# Designing an antibody Fv against a coral COX assembly protein

The target is COX assembly mitochondrial protein from Scleractinia, possibly one domain of it: MADVDADVLKDWMHQKAKLNCNSLVQAFLDCAQDRTISLAWTCRPEHKAMKQCMEGFYRRANFTKYRQEYLRTVKSK

The starting Fv, numbered sequentially along each chain, is: VH: QVQLLESGAELARPGASVKLSCKASGYTLTSKDIQWVRQRPGQGLEWIGAIVLDVGEIRYSQKFKGKATLTADTSSSTASMQLSSLASEDSAVYYCARSYGQREYWGQGTSVTVSS VL: DIQMTQSPSSLSASLGGKVTITCKANQDIENNLAWYQHKPGKGPRLLIYYSSMLQSGISSRFSGSGSGRDYSFSISNLEPEDAATYYCLQQFDKSNTFGGGTKLEIK

In silico complex, binder last:
Amino acid sequence: MADVDADVLKDWMHQKAKLNCNSLVQAFLDCAQDRTISLAWTCRPEHKAMKQCMEGFYRRANFTKYRQEYLRTVKSK
Amino acid sequence: QVQLLESGAELARPGASVKLSCKASGYTLTSKDIQWVRQRPGQGLEWIGAIVLDVGEIRYSQKFKGKATLTADTSSSTASMQLSSLASEDSAVYYCARSYGQREYWGQGTSVTVSS
Amino acid sequence: DIQMTQSPSSLSASLGGKVTITCKANQDIENNLAWYQHKPGKGPRLLIYYSSMLQSGISSRFSGSGSGRDYSFSISNLEPEDAATYYCLQQFDKSNTFGGGTKLEIK
């Protein structure tokens, strides 16, 4: 049976989370353009949406499923 | 280099008003955020308020509603704060800040002294 | 009004050390908290926003954490330039509020 380094799997899952939430991450960055103090209230909906998406992804993450997907897609022939 | 030009020190009598200004030095800056903070002698920082230019929003801390009036003139790149009904507790150093890119740029402070 | 209790009011630490400063709000502020540095004769400087996000151009020696009512700010590997007064600023409501400040001295 193939083993997967935990740090490699975590990095792979992080990249999947960013792709899963990419539109929300970009929406927050677009809103944040040229802001500092107003980030706290003007971009609060965008920040909250991005945060909830990322947390939801990690909360629903199943290491067994993603380990198997990693082995199937990256290390399989 | 980005610098903020602040109006000079103010000496005022109780009950008077003063208007402080904050202008970007050199080339015109496009800012979304302009905020104001003060520090009274021996005290910590107090947040006064902010203008958010692109959404047209002005916020004041509750303490400064009725005391401070914030305005901005985009054609001259000048932000202003009027302080009304001055009292001795309004003697402080007043700071403005403007956003540019992802950074806050702060003035070095304008002193206001209220004396009889 | 949201009140911020910042502690300690002052502290002294050695070069290369680490300090931690706390702010407690009287209600949940949902991570809407910033940390500022202020040195005499200069304007304040934003270090951290949304409780843990490092402002552009700020050293990673500065960090923030917390949620709900309880927030912490730390400086690692202290340098002489870190001598300053530090403030939290709650940004949850329209009436933003600074904490009382913490004066940090470097021995």
């Amino acid at each position: 049976m193939a083993d997967v380094d935990a740090d490699v799997l975590k990095d792979w899952m992080h990249q999947k989370a960013k792709l899963n939430c990419n539109s929300l991450v970009q929406a927050f960055l677009d809103c944040a353009q040229d802001r500092t103090i107003s980030l706290a209230w003007t971009c609060r909906p965008e920040h909250k949406a991005m945060k909830q998406c990322m947390e939801g992804f990690y909360r629903r993450a199943n290491f067994t499923k993603y380990r198997q997907e990693y082995l199937r897609t990256v290390k399989s022939k | 280099q980005v610098q903020l030009l602040e109006s000079g020190a103010e000496l005022a009598r109780p009950g008077a008003s003063v208007k402080l200004s904050c202008k970007a030095s050199g080339y015109t800056l496009t800012s979304k955020d302009i905020q104001w903070v003060r520090q009274r002698p021996g005290q910590g920082l107090e947040w006064i308020g902010a203008i958010v230019l692109d959404v047209g929003e002005i916020r004041y801390s509750q303490k400064f509603k009725g005391k401070a009036t914030l305005t901005a003139d985009t054609s001259s790149s000048t932000a202003s704060m009027q302080l009304s009904s001055l009292a001795s507790e309004d003697s402080a150093v007043y700071y403005c800040a403007r956003s540019y890119g992802q950074r806050e740029y702060w003035g070095q402070g304008t002193s206001v002294t209220v004396s009889s | 009004d949201i009140q911020m209790t910042q502690s300690p009011s002052s502290l002294s630490a050695s070069l290369g050390g680490k300090v931690t400063i706390t702010c407690k709000a009287n209600q949940d502020i949902e991570n809407n908290l910033a940390w500022y540095q202020h040195k005499p004769g200069k304007g304040p400087r934003l270090l951290i926003y949304y409780s843990s996000m490092l402002q552009s151009g700020i050293s990673s020696r500065f960090s923030g954490s917390g949620s709900g009512r309880d927030y912490s700010f730390s400086i690692s590997n202290l340098e002489p330039e870190d001598a300053a007064t530090y403030y939290c600023l709650q940004q949850f409501d329209k009436s933003n509020t600074f904490g009382g400040g913490t004066k940090l001295e470097i021995k």

All structures and binding effects described here are computed predictions, and none is measured.

## The light chain and the target's lysines

Problem: In trial 1, E30D shortens light-chain Glu30, which grazes target Lys48. How does this compare with the template, meaning the best design so far?

Solution: Affinity is expected to stay about the same, so the template stands. Asp30 grazes target Lys51 instead, trading one marginal contact for another.

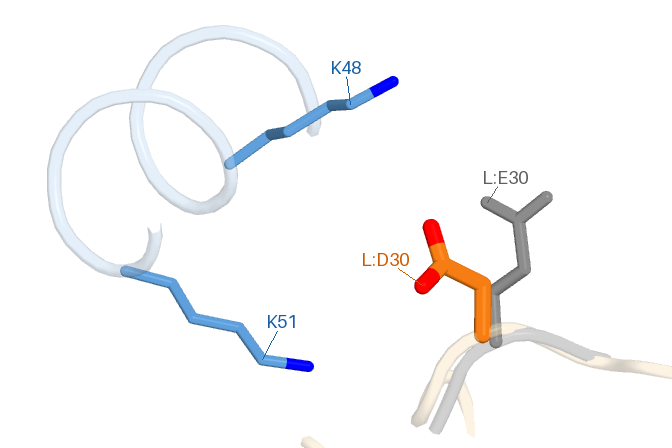
Light-chain E30D is shown with Lys48 and Lys51, with the old side chain gray, the new one orange and target residues blue. Throughout, dashed lines are the polar contacts of just the one model drawn; the description keeps to bonds found in a majority of the models.

Problem: Light-chain Asn31 hydrogen-bonds to target Lys51. What does N31D do in trial 2?

Solution: The mutation is expected to enhance affinity and joins the template. Asp31 forms a salt bridge with Lys51, probably helping because it adds a complementary charge with almost no change in shape.

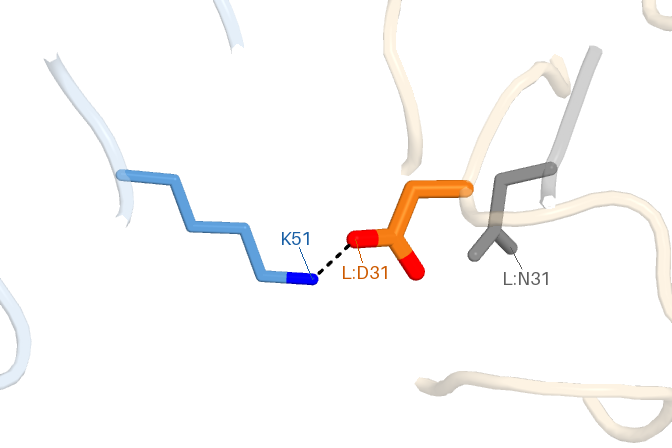
Light-chain N31D is shown with target Lys51.

## Around target residues 34 to 40

Problem: Trial 3 combines heavy-chain D33S, R98Q and G101A. Asp33 hydrogen-bonds to the backbone of target Thr36, Ile37 and Ser38, and to both hydroxyls there. Arg98 brushes target Thr36, and the Gly101 backbone bonds to target Asp34. What follows?

Solution: The set is expected to reduce affinity greatly and is dropped. The pose shifts, Ser33 only skims target Arg35 and Ile37, and Gln98 and Ala101 make no lasting contact. Losing the hydrogen bonds at both 33 and 101 is a likely cause, though their shares cannot be separated.

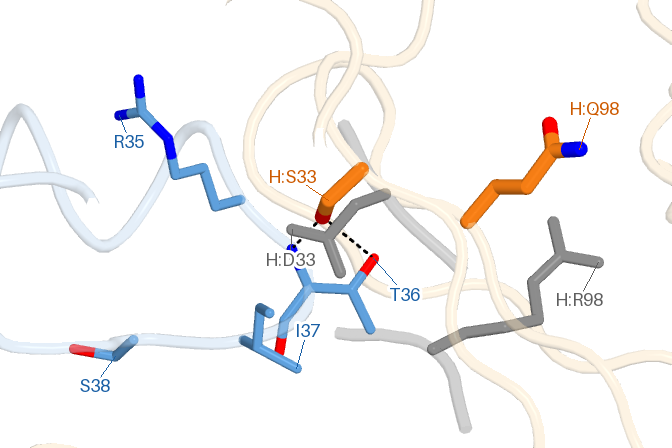
Heavy-chain D33S and R98Q are shown with target Arg35, Thr36, Ile37 and Ser38.

Problem: Trial 4 makes heavy-chain D33R and A97K with light-chain Y49W. Asp33 holds the bonds just described, Ala97 grazes target Thr36, and Tyr49 lies against target Phe28 and Leu39. How do larger side chains fare?

Solution: Reduced affinity is expected, and the template stays. In a shifted pose, Trp49 meets target Leu29 and Lys97 still only grazes Thr36. Arg33 lacks the aspartate's hydrogen bonds and brings positive charge near target Arg35, which may explain part of the loss.

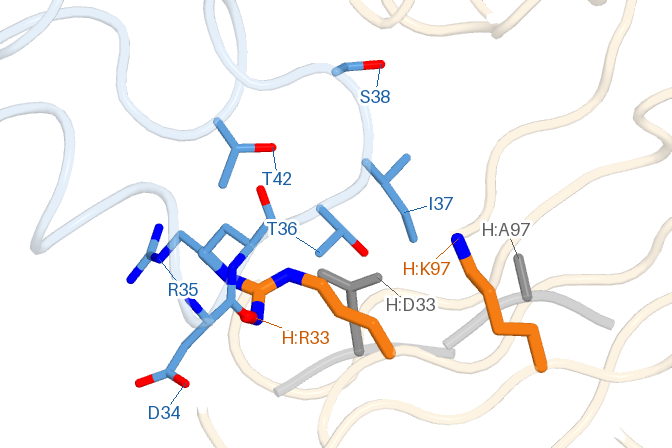
Heavy-chain D33R and A97K are shown with target residues including Asp34, Arg35, Thr36 and Ile37.

Problem: Light-chain Asn32 makes slight contact with target Ala40 and Arg44. What happens with N32L in trial 5?

Solution: Leucine is expected to reduce affinity and is not kept. It rests against target Ala40 and His47, but across the interface heavy-chain Lys32 and Asp33 rearrange their hydrogen bonds. These mixed changes give no clear explanation.

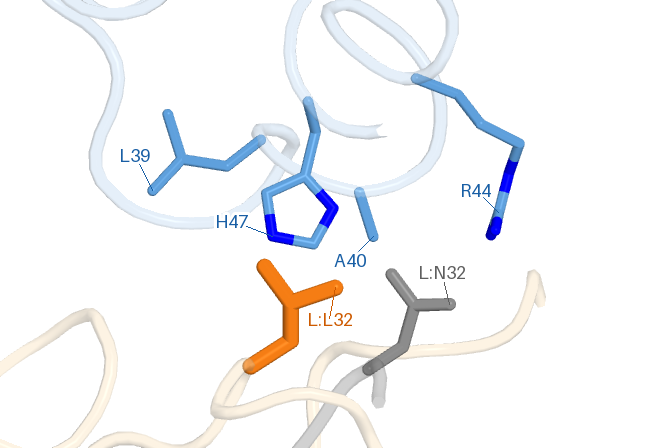
Light-chain N32L is shown with target Leu39, Ala40, Arg44 and His47.

Problem: Trial 6 joins heavy-chain S99K to light-chain D31W and K94V. Ser99 lies against target Asp34 and Arg35 and bonds to the latter's backbone. Asp31 pairs with target Lys51, and Lys94 has no stable contact. What is the net effect?

Solution: Together they are expected to reduce affinity, so none is retained. Lys99 keeps the serine's contacts and adds target Thr36, while Val94 stays clear. Trp31 leans on target His47 and Lys51 without a salt bridge. That lost pairing could contribute, as could placing a lysine beside Arg35.

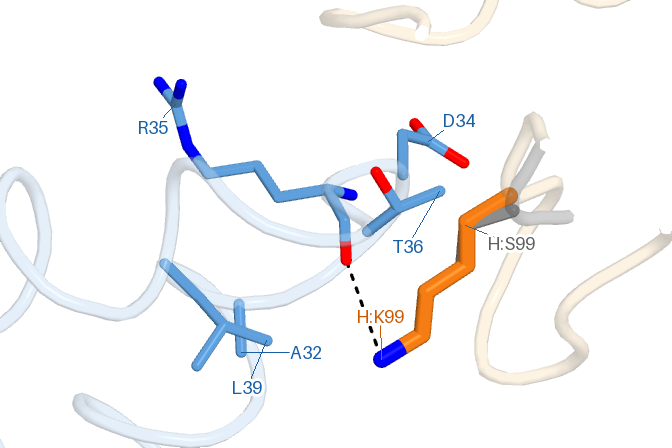
Heavy-chain S99K is shown with target residues including Asp34, Arg35 and Thr36.

Problem: Trial 7 tests heavy-chain S99A alone. How much does the serine's bond to the backbone of target Arg35 matter?

Solution: Alanine is expected to enhance affinity and enters the template. The bond disappears, but contact with target Asp34 and Arg35 remains. Perhaps the hydroxyl did not repay the cost of leaving water, and a small nonpolar side chain fits better.

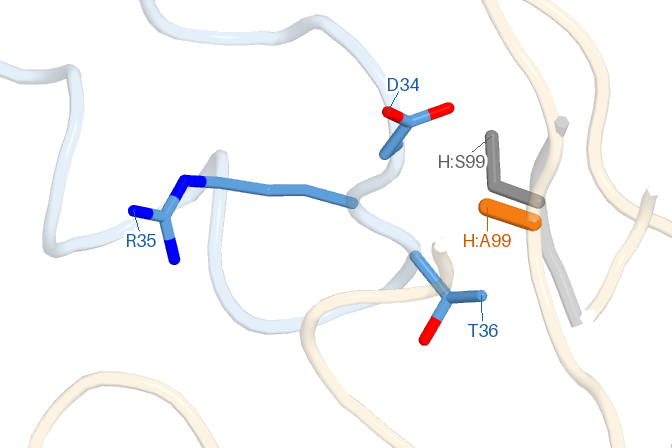
Heavy-chain S99A is shown with target Asp34, Arg35 and Thr36.

## Around target residues 41 to 47

Problem: Heavy-chain Val55 has no steady contact with the target. What does V55E bring in trial 8?

Solution: Little change in affinity is expected, and the template stands. Glu55 forms a salt bridge with target Arg35 and a hydrogen bond with Thr42. However, heavy-chain Glu57 loses its bond to target Trp41, which may offset the gain.

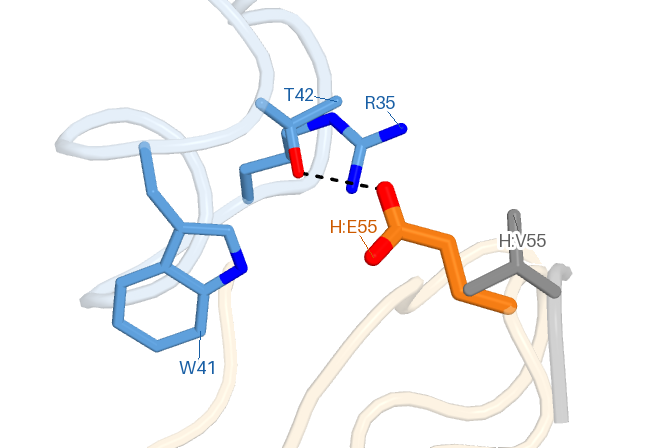
Heavy-chain V55E is shown with target Arg35, Trp41 and Thr42.

Problem: Trial 9 makes light-chain Y50S, S52D and Q91A. Tyr50 contacts target Phe28, Leu39, Ala40 and His47, with bonds to the backbone of Leu39 and Ala40. Ser52 has no regular partner. Gln91 touches target Ile37 and Ala40, and its backbone bonds to Arg44. How does the trio fare?

Solution: Enhanced affinity is expected, and all three are carried forward. Ser50 retains only His47, Ala91 keeps Ile37 and the backbone bond, and Asp52 gains a salt bridge to target Lys51. The added charge pair or reduced crowding could be responsible, but neither is tested alone.

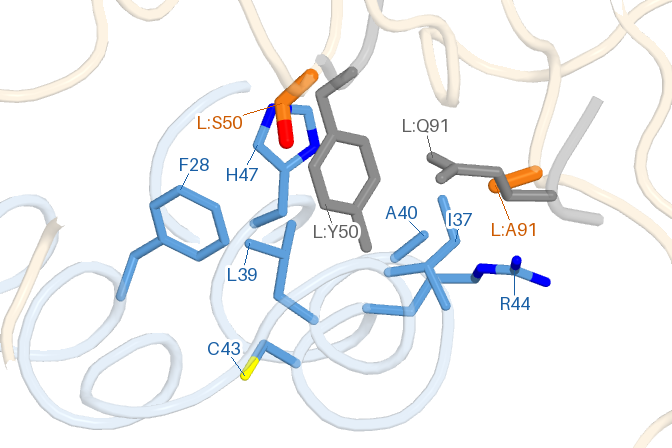
Light-chain Y50S and Q91A are shown with target residues including Phe28, Ile37, Leu39, Ala40 and His47.

Problem: Light-chain Phe92 rests against target Arg44 and bonds to it through its own backbone. Does F92Y, in trial 10, make a difference?

Solution: Predicted affinity is essentially unchanged, as is the template. Tyr92 makes the same contacts, and its hydroxyl apparently finds no partner.

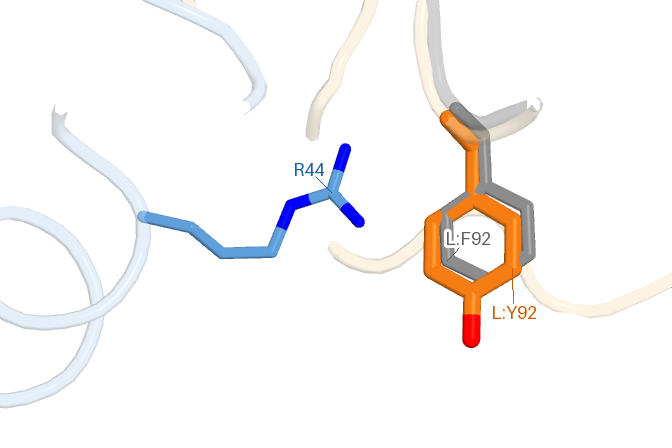
Light-chain F92Y is shown with target Arg44.

Problem: Trial 11 combines heavy-chain V55E with light-chain E30D and N96P. Val55 is free of stable contacts, Glu30 now forms a salt bridge with target Lys48, and Asn96 brushes target Ile37 and Trp41. What results?

Solution: Affinity is expected to hold level, so the set is not adopted. Asp30 preserves the salt bridge and Pro96 only brushes Ile37. Glu55 again reaches target Arg35 and Thr42 while heavy-chain Glu57 releases Trp41, probably an even exchange.

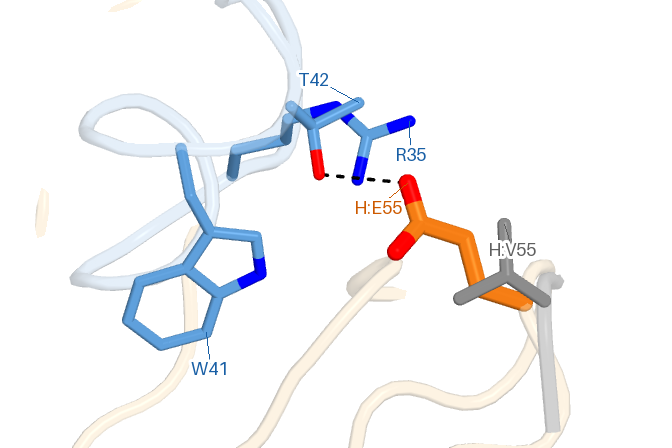
Heavy-chain V55E is shown with target Arg35, Trp41 and Thr42.

## Both chains around target Ile37

Problem: Trial 12 makes heavy-chain D33K with light-chain M53R and A91G. Asp33 bonds to target residues 36 to 38, Met53 touches target Phe28, and Ala91 touches target Ile37 while its backbone bonds to Arg44. What happens?

Solution: The combination is expected to reduce affinity sharply and is discarded. No reliable pose emerges, so new contacts cannot be described. Lysine cannot accept the hydrogen bonds that Asp33 does, making it a suspect, although the other mutations may contribute.

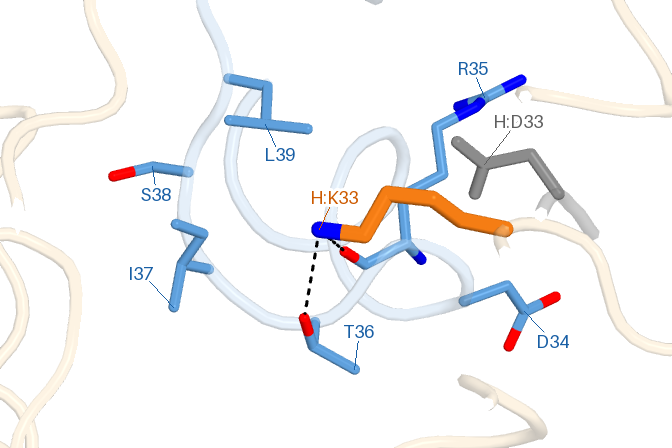
Heavy-chain D33K is shown with target residues Asp34 through Leu39.

Problem: Trial 13 brings together heavy-chain V55E and light-chain N32L and N96P. Val55 has no firm contact, Asn32 skims target Ala40 and Arg44, and Asn96 skims target Ile37 and Trp41. How does this grouping compare?

Solution: It is expected to enhance affinity and becomes the template. Leu32 nestles against Ala40, Arg44 and target His47, and Pro96 against Ile37 and Trp41, while Glu55 only grazes target Arg35 and Thr42. Light-chain Ser50 and Ser51 gain hydrogen bonds to target Lys51.

Closer nonpolar packing may help, but no single mutation can take the credit. N32L alone lowered predicted affinity in trial 5, so context seems to matter. Perhaps the smaller light-chain residues at 50 and 91 now leave room for it.

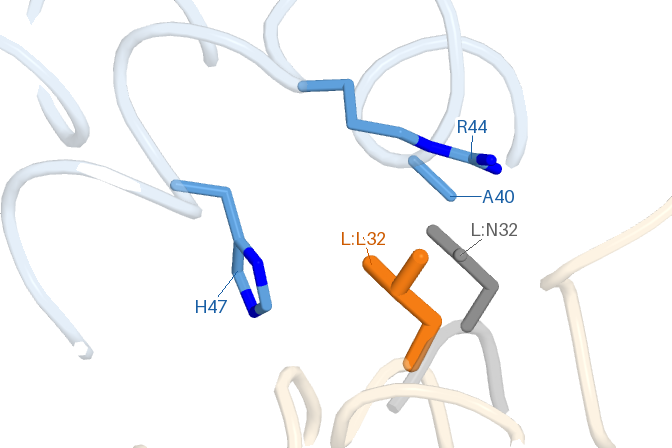
Light-chain N32L is shown with target Ala40, Arg44 and His47.

Problem: Trial 14 makes heavy-chain A99G and E104I with light-chain S50Y. Ala99 contacts target Asp34 and Arg35, and Glu104 contacts target Thr36. Ser50 touches target Phe28 and bonds to His47 and Lys51. What is the effect?

Solution: These mutations are expected to reduce affinity and are left behind. Ile104 still meets Thr36, but Gly99 makes only faint contacts. Tyr50 recovers its earlier partners, while light-chain Leu32 loses His47. Crowding by the ring and looser packing at 99 are both plausible causes.

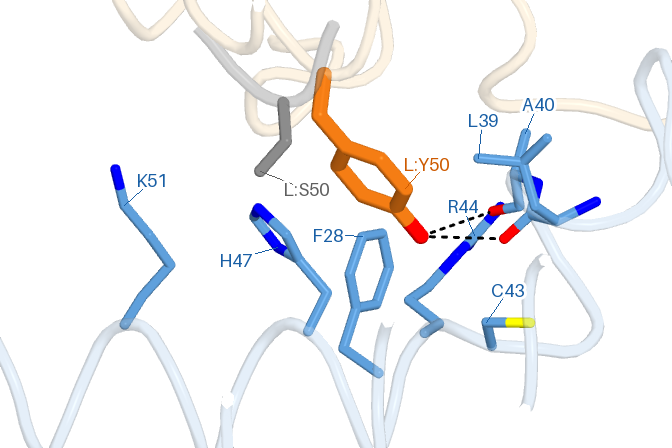
Light-chain S50Y is shown with target residues including Phe28, Leu39, Ala40, His47 and Lys51.

## Beside target Asp34, Arg35, Ile37 and Arg44

Problem: Heavy-chain Ser31 just reaches target Asp34. What does S31T do in trial 15?

Solution: No real change in affinity is expected, and the template remains. Thr31 is equally peripheral, so its extra methyl probably has little to touch.

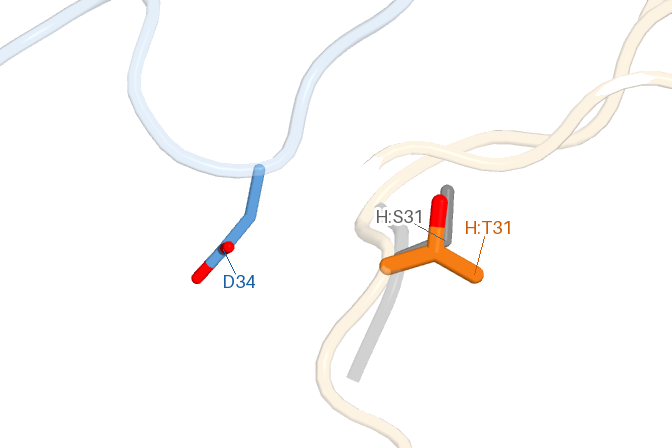
Heavy-chain S31T is shown with target Asp34.

Problem: Light-chain Leu89 grazes target Ile37. How does L89A fare in trial 16?

Solution: Affinity is expected to remain similar, and the template keeps leucine. Ala89 loses the contact, suggesting that it contributed little.

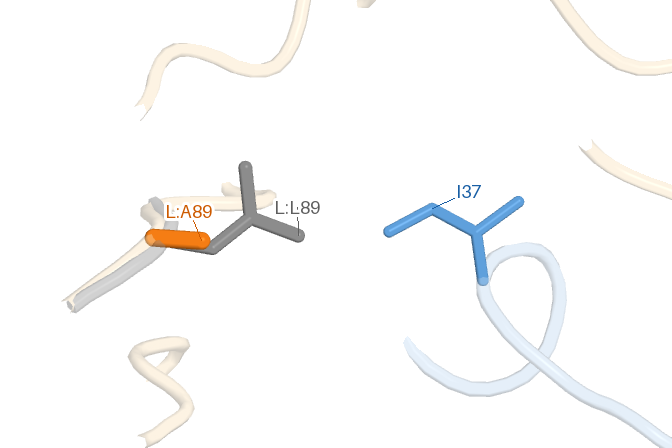
Light-chain L89A is shown with target Ile37.

Problem: The backbone of light-chain Phe92 bonds to target Arg44. What follows when F92G removes the side chain in trial 17?

Solution: The expected affinity hardly moves, so the template stays. Gly92 keeps the bond, and light-chain Glu30 gains a salt bridge to Arg44. Together with trial 10, this suggests that position 92 works mainly through its backbone.

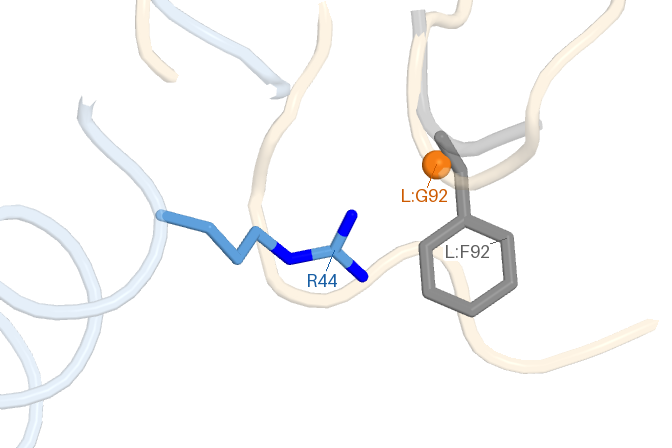
Light-chain F92G is shown with target Arg44.

Problem: Heavy-chain Asp54 forms a salt bridge with target Arg35. What is the effect of D54W in trial 18?

Solution: Comparable affinity is expected, and the mutation is not adopted. Trp54 only brushes Arg35, but heavy-chain Glu55 takes over the salt bridge, which probably compensates.

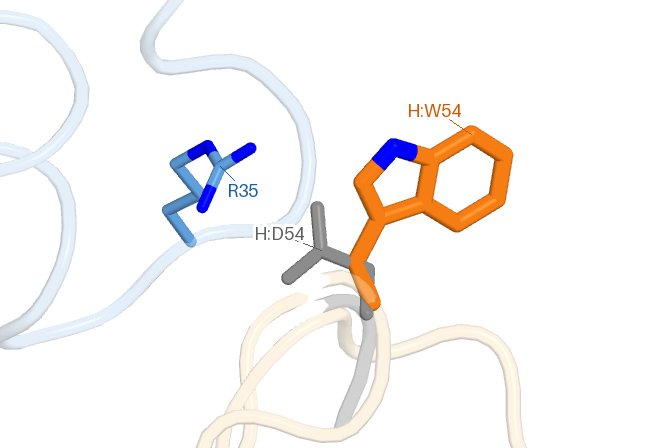
Heavy-chain D54W is shown with target Arg35.

## What this target wants

The best design comes from trial 13 and is predicted to bind far better than the start, with a confidently modelled interface. It carries heavy-chain V55E and S99A and light-chain N31D, N32L, Y50S, S52D, Q91A and N96P.

Its sequence is: VH: QVQLLESGAELARPGASVKLSCKASGYTLTSKDIQWVRQRPGQGLEWIGAIVLDEGEIRYSQKFKGKATLTADTSSSTASMQLSSLASEDSAVYYCARAYGQREYWGQGTSVTVSS VL: DIQMTQSPSSLSASLGGKVTITCKANQDIEDLLAWYQHKPGKGPRLLIYSSDMLQSGISSRFSGSGSGRDYSFSISNLEPEDAATYYCLQAFDKSPTFGGGTKLEIK

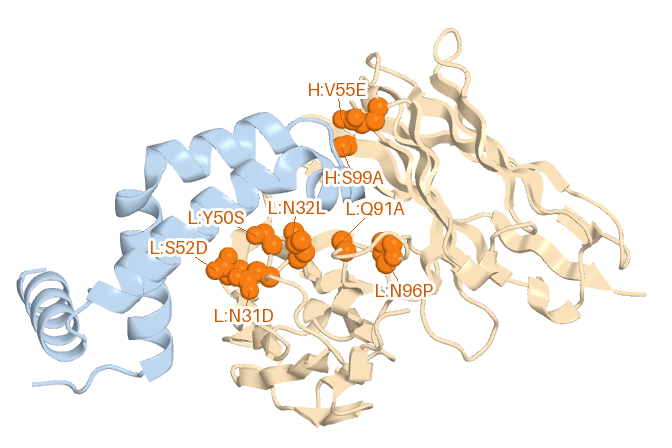
The final complex is shown with the target pale blue, the binder pale orange and side chains that differ from the start as orange spheres.

On the heavy chain, the predictions favor keeping Asp33 and Gly101, which hydrogen-bond to target residues 34 to 38. They favor a small alanine at 99, and an acid at 54 or 55 appears sufficient to pair with target Arg35.

On the light chain, they favor aspartate facing target Lys51, shown directly at 31 and within a group at 52. Small residues at 50 and 91 are favored in combination, and on that background so are Leu32 and Pro96, which cover target Ala40, His47, Ile37 and Trp41. Light-chain 30, 89 and 92 and heavy-chain 31 tolerate the substitutions tried.

The predictions argue against replacing heavy-chain Asp33, placing positive charge near target Arg35, or putting bulky rings at light-chain 31 or 50, although each warning comes from combined mutations. They also show that an added contact need not help, so each mutation is best judged alongside its neighbors.